Designing a nanobody against a DUF2711 family protein

The site on this DUF2711 family protein from Bacillaceae posed a mixed chemical problem. Built mostly from loops, it set a tryptophan and several aliphatic side chains among charged groups, many of them acidic. A binder had to cover the greasy parts without burying charges that had no partner.

The target sequence was: MKKQIKQKGESLMLDYIWLDDNSPILDQLPHNFTSAAILLHPFVQMPMGWGQNKRENEHIYPTDEEILKYGKPVSWDAIINKSKLSTYEELAVALKTSIAALRREYAREDLADKLKSSMESDLYYLDEDFPTVFLVNDLLNLLSSKGAKKLSYSDPILDKRGNIELKNLNALGVSELSLKEVMITDENMDFSFMNVYDSFITIIMAKGNDINNIVSSINLEAIVCSKNTYINWYSKA

The starting nanobody was: QVQLQESGGGLVQAGGSLRLSCAASGSVTSNDIMGWYRQAPGKQREFVAISKGSNTRYAGSVKGRFTISRDNAKNTVYLQMNSLEPEDTAVYYCNVRIGSDTYWGQGTQVTVSA

Computed backbone of the complex, before any changes:
């Protein structure tokens, strides 16, 4: 197989990281990435009456275009404050239970019911795989602000990879790079992000301790990874 | 070099079940990717399910109905297909990925009649 990789940057292309739950996240990253965070995908509030105006044959869930134009992000903190849920861990378990993403012994239908009962009119669940488009927009802006011009991407399901210029990519286009999961890395391998199957989160990773600065400067909810943070972070509460 | 042998296809009524098997020859480990893809006539090959170590992934159209599993001692991957629908009719291909190398089986026909 011939690669379509130019001489410059060939040694810098990274494949998607298949995280397992047997070691901490930080122990599973390429050596150049020594800090990481779990970014919590926001829920979406649409304007009052949005769902009532949908035609019978239209998708109930708003499109990414509609979310960007009319929607507002809703944090996990805000959902917890409105509900009888108490922690990020409970909300994660509720979300994963609602899509049957936990084995029976770990599923919590009581938590899923608490979440469902707190869902207001025109408040929509986040997608289990793809990050809410607001988060994607923020991540692309972050990469741009750091001077990135060229990105590599990797789809682990289709075994596809490629390069794209950042100026040719917007938040609506990121989901077109992959079937379900994608890892996106800047050309200098300073930063990477990847969404995770059935998890409602995106992992962002950086060299050194840059993640701490990034998380403090971004307007999104995050759990900064320690040496003890696992991909099933919600089960160790 | 890896060679793949699929089996278990056939004709089944809607609502029925089939179990596909794919035995791999050669050096395949539990951390190598094994999976199933399918191609209906006139359509592109599409993802069905994959397994890597403890990780599994499913296409949305089969989630809850199909189950991928492995017997690592036999280097064999299985696809249990339940609640089959006519839309599941396709040639099913076994796929194995070892590093940058990709191997495909010859395919096995699954036909689901109404």

Residues are numbered sequentially along each chain, not by an antibody scheme. Nothing was measured: the structures were predicted, and every effect on binding is a judgement computed from the modelled interface. Each round altered the best design so far, called the reference, which was initially the starting nanobody.

Round 1 tried K52G in CDR2, where the lysine lay against the target's W18. Predicted affinity decreased sharply. The variant could not be placed on the target with confidence. Lysine's methylene chain can cover an aromatic ring, and glycine probably left that surface bare while loosening the loop.

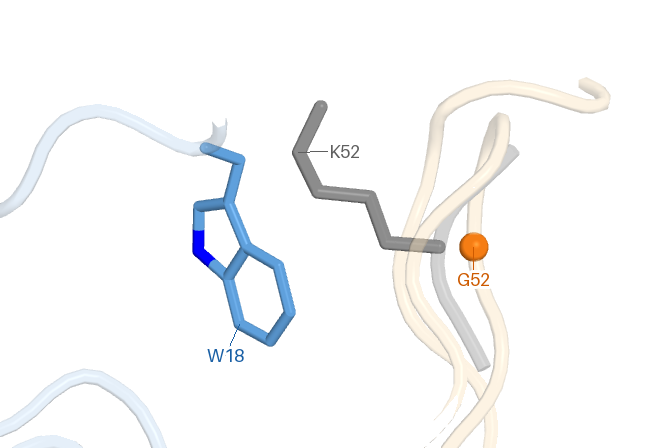
K52G overlaid on the reference pose beside target W18, with the old side chain in gray, the new in orange and target residues in blue. Here and below, any dashes link polar atoms that lie close in one sampled model; a bond that most other predictions lack is treated as absent in the text.

Round 2 made N55Y, replacing another CDR2 residue that touched target W18. This was expected to hurt binding badly. No reliable pose emerged, so the cause is uncertain, but a rigid ring may have been too bulky for the asparagine's place.

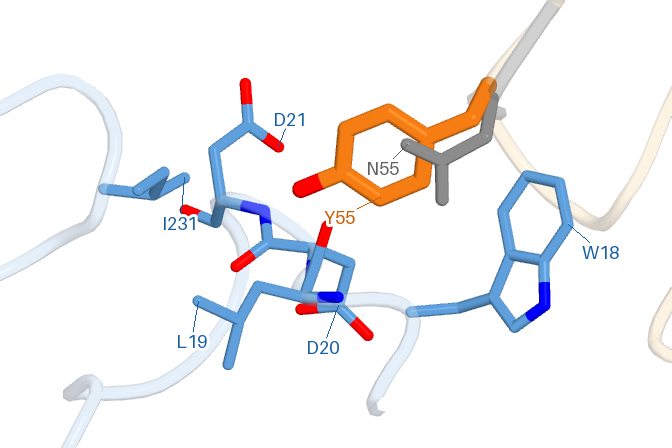
N55Y overlaid on the reference pose near target W18, L19 and D20.

In round 3, S100R changed a CDR3 serine that had no stable contact with the target. Predicted affinity increased, and the variant became the reference. The arginine formed a salt bridge with target D15 and a hydrogen bond to the backbone of M13, while the binder's T102 gained a hydrogen bond to target D159. It also lay against target R161, but reaching new polar partners apparently outweighed the nearby positive charge.

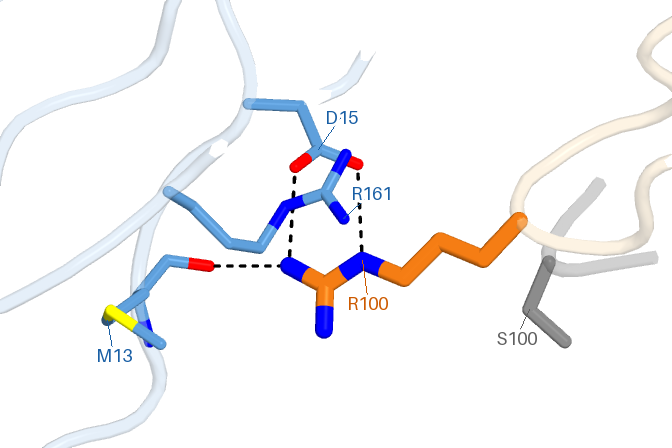
S100R with target M13, D15 and R161.

Round 4 combined N55Q, Y58F and R100H. In the reference, N55 touched target W18 and hydrogen-bonded to the L19 backbone, Y58 bonded through its own backbone to target Y197, and R100 contacted M13, D15 and R161. Together the changes were expected to help, and all were carried forward. Q55 and F58 kept their predecessors' contacts. H100 hydrogen-bonded to target D15 and D159 and rested against D159 and R161. The binder's K63 gained a salt bridge to target E128, while T102 lost its bond. A largely neutral histidine may suit this patch of mixed charge, but the gain cannot be assigned to any one change.

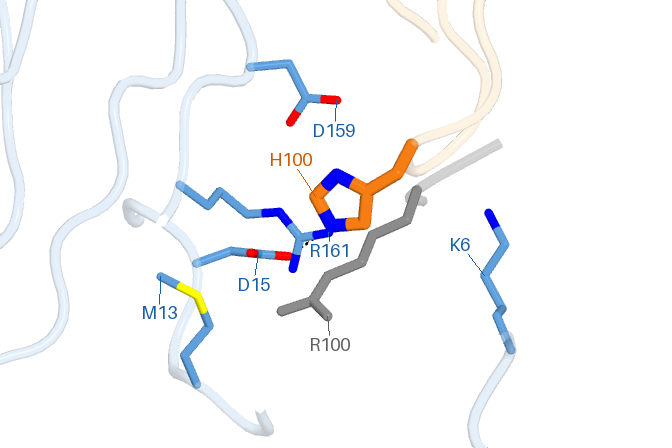
R100H with target M13, D15, D159 and R161.

Round 5 turned to CDR1 with I33T, at an isoleucine that packed against target W18. A large decrease in predicted affinity followed. The complex no longer had a dependable pose. Threonine keeps the branching but is smaller and more polar, which suggests that the tryptophan needed a hydrocarbon neighbour here.

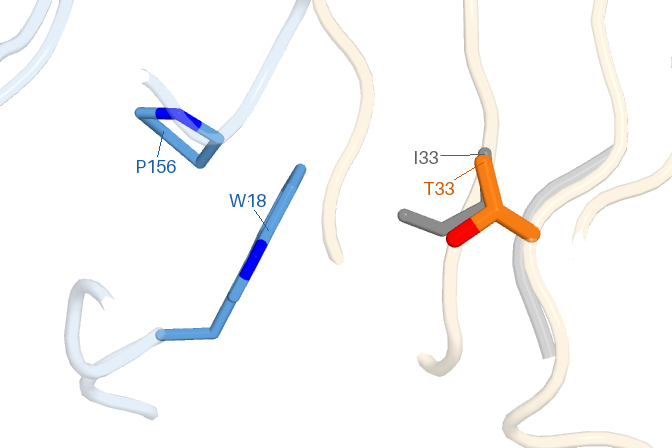
I33T overlaid on the reference pose near target W18 and P156.

Round 6 tested R57I in CDR2. The arginine touched target W18, I157, E181 and Y197, forming a salt bridge with E181. The change was expected to hurt greatly. With no trustworthy pose to inspect, the likely explanation is that isoleucine had neither the reach to span those residues nor the charge to pair with the glutamate.

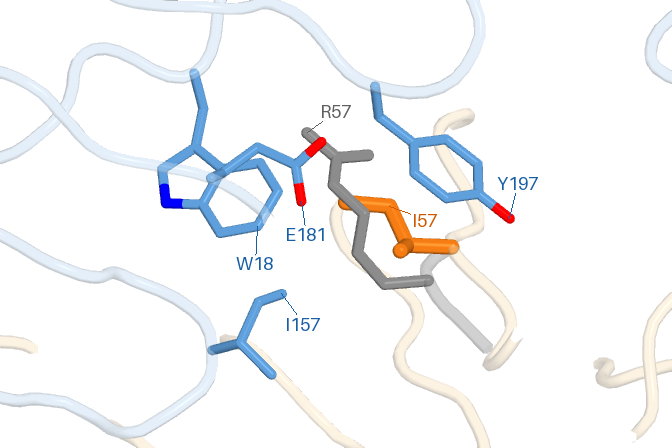
R57I with target W18, I157, E181 and Y197.

In round 7, F58W enlarged the residue whose backbone bonded to target Y197. Predicted affinity fell steeply. That bond survived and T102 regained its bond to target D159, but the links from binder Q55 to L19, K63 to E128 and H100 to D159 were lost. Such scattered losses suggest that the larger ring shifted how the nanobody sat.

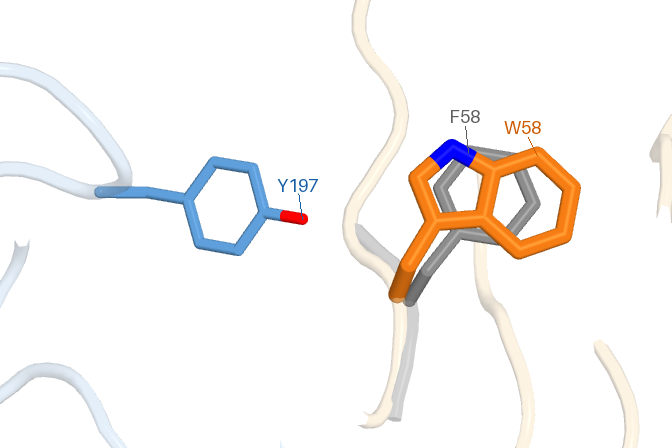
F58W with target Y197.

Round 8 brought together I50L, F58Y and D101F. I50 in CDR2 packed against target W18 and I157, F58 made its backbone bond to Y197, and D101 in CDR3 had no lasting contact. The combination was expected to hurt considerably. L50 and Y58 preserved the old contacts, and F101 found none. The binder's R97 gained a salt bridge to target D159, but Q55 came away from W18, and H100 stopped packing against D159 and R161. This round alone could not show which change was responsible.

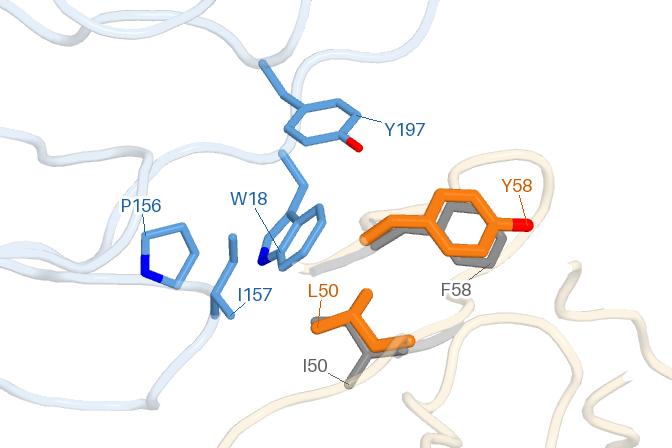
I50L and F58Y with target W18, P156, I157 and Y197.

Round 9 made D101S alone, again replacing the aspartate that had no regular target partner. Predicted affinity decreased. Serine found no partner either, and binder R97 again formed a salt bridge with target D159 while H100 lost its packing there. The aspartate may have helped arrange CDR3 indirectly, though the contacts do not settle this.

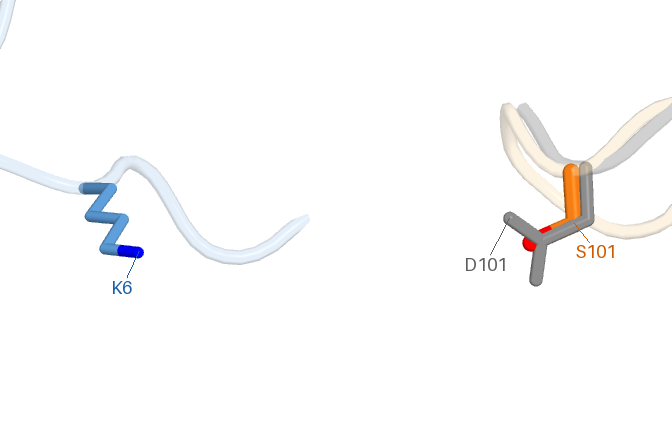
D101S with target K6.

Round 10 introduced H100D, removing the histidine that engaged target D15, D159 and R161. The result was a large drop in predicted affinity. D100 held no persistent contact, although binder T102 recovered its bond to D159. The two target aspartates probably repelled the new carboxylate.

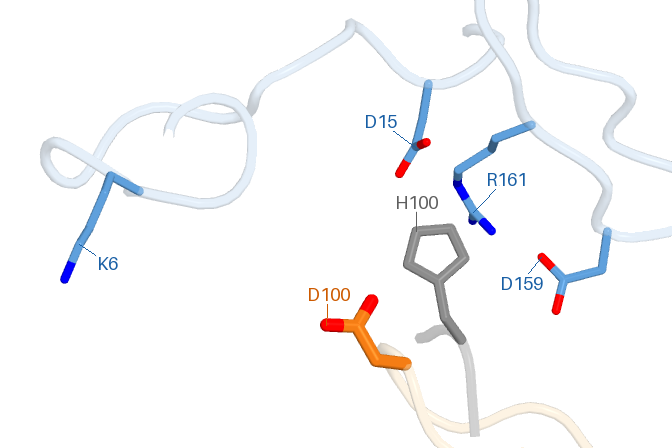
H100D with target D15, D159 and R161.

Round 11 took I50L by itself, at the isoleucine lying against target W18 and I157. Predicted affinity increased, making this the new reference. Leucine kept both contacts, and the framework residue Y37 now touched target L158, while binder Q55 lost its contact with W18. Moving the side chain's branch outward may have let the hydrophobic surfaces fit more closely. The loss in round 8 therefore probably came from F58Y, D101F or the combination.

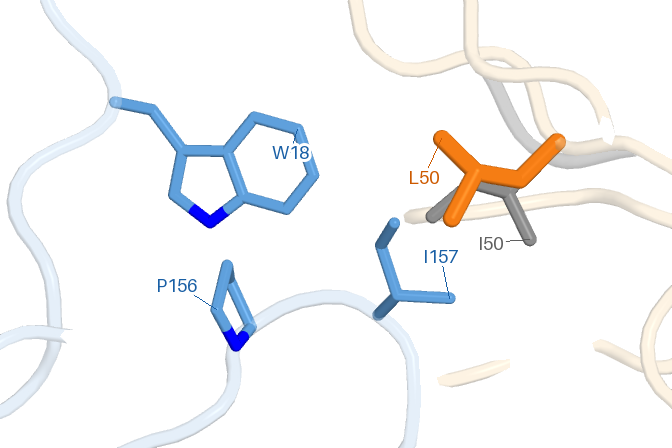
I50L with target W18, P156 and I157.

Round 12 tried R57N, replacing the arginine that spanned target W18, I157, E181 and Y197. This was expected to hurt severely. The binding pose became uncertain. Polarity alone seemed insufficient, since asparagine is short and cannot form the salt bridge to E181.

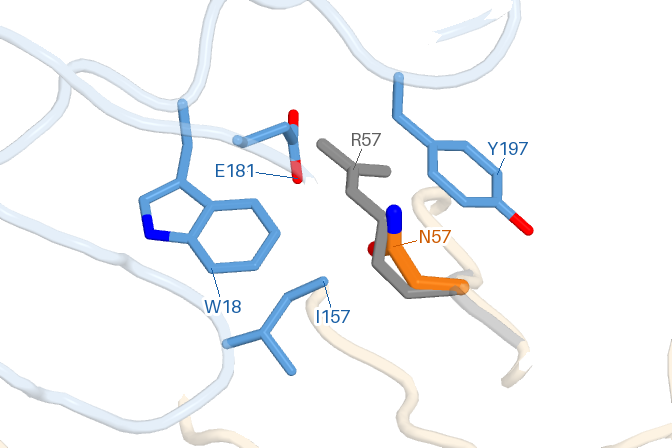
R57N overlaid on the reference pose near target W18, I157, E181 and Y197.

In round 13, K52V exchanged the lysine beside target W18 for a compact hydrophobic residue. Predicted affinity decreased greatly. Valine still touched W18, so the contacts do not explain the loss. Taken with K52G, it suggests that lysine's length or charge mattered.

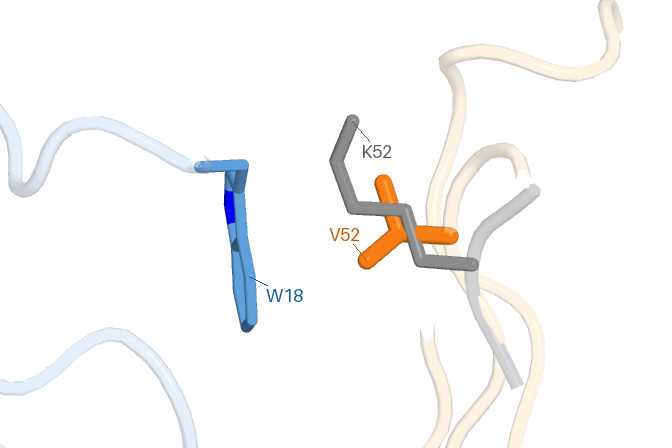
K52V with target W18.

Round 14 made H100N, where the histidine now hydrogen-bonded to target D15, D159 and R161 and packed against the latter two. The change was expected to hurt. Asparagine maintained none of these contacts. Like serine and aspartate at this position, it may have been too small to bridge the patch.

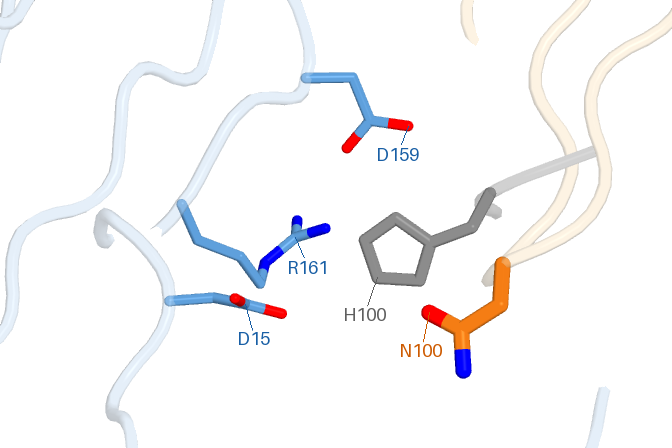
H100N with target D15, D159 and R161.

Round 15 tested R57L at the arginine paired with target E181 and lying against W18, I157 and Y197. Predicted affinity dropped far below that of the reference. No convincing pose was found. Leucine, like isoleucine and asparagine, lacks arginine's length and positive charge, and both probably counted.

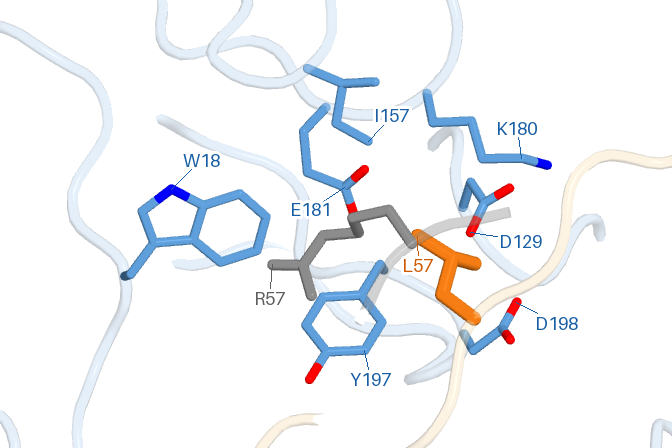
R57L overlaid on the reference pose near target W18, I157, E181 and Y197.

The best design overall came from round 11 and carried I50L, N55Q, Y58F and S100H relative to the start. Its interface was modelled with confidence, and its predicted affinity was far higher than the starting nanobody's.

Its sequence was: QVQLQESGGGLVQAGGSLRLSCAASGSVTSNDIMGWYRQAPGKQREFVALSKGSQTRFAGSVKGRFTISRDNAKNTVYLQMNSLEPEDTAVYYCNVRIGHDTYWGQGTQVTVSA

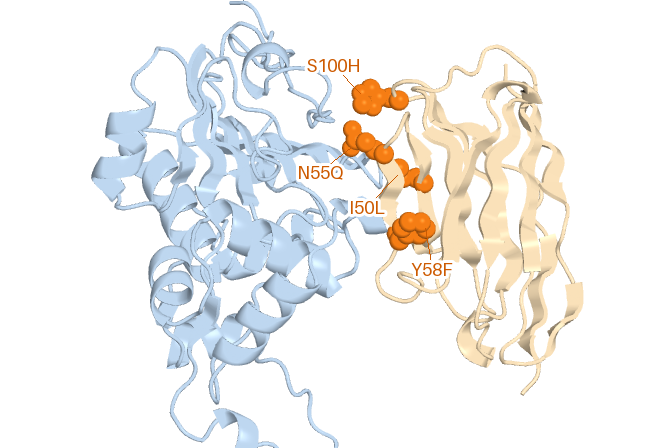
The final complex, with the target in pale blue, the binder in pale orange and side chains that differ from the start as orange spheres.

For this target, the predictions favor covering W18 and I157 with aliphatic surface, supplied by binder I33, L50 and the long side chains of K52 and R57. Arginine at 57 appears especially valuable because it also pairs with target E181. At binder position 100, they favor histidine or arginine, able to reach the charged patch around target D15 and R161. Glutamine at 55 and phenylalanine at 58 were compatible with the hydrogen bonds to target L19 and Y197, and aspartate at 101 was worth keeping despite having no steady contact. The binder's Y37, F47, K63 and R97 completed the modelled interface but were never varied. The predictions argue against shortening 52 or 57, making 33 polar, placing tyrosine at 55 or tryptophan at 58, and putting a small residue, particularly an acidic one, at 100.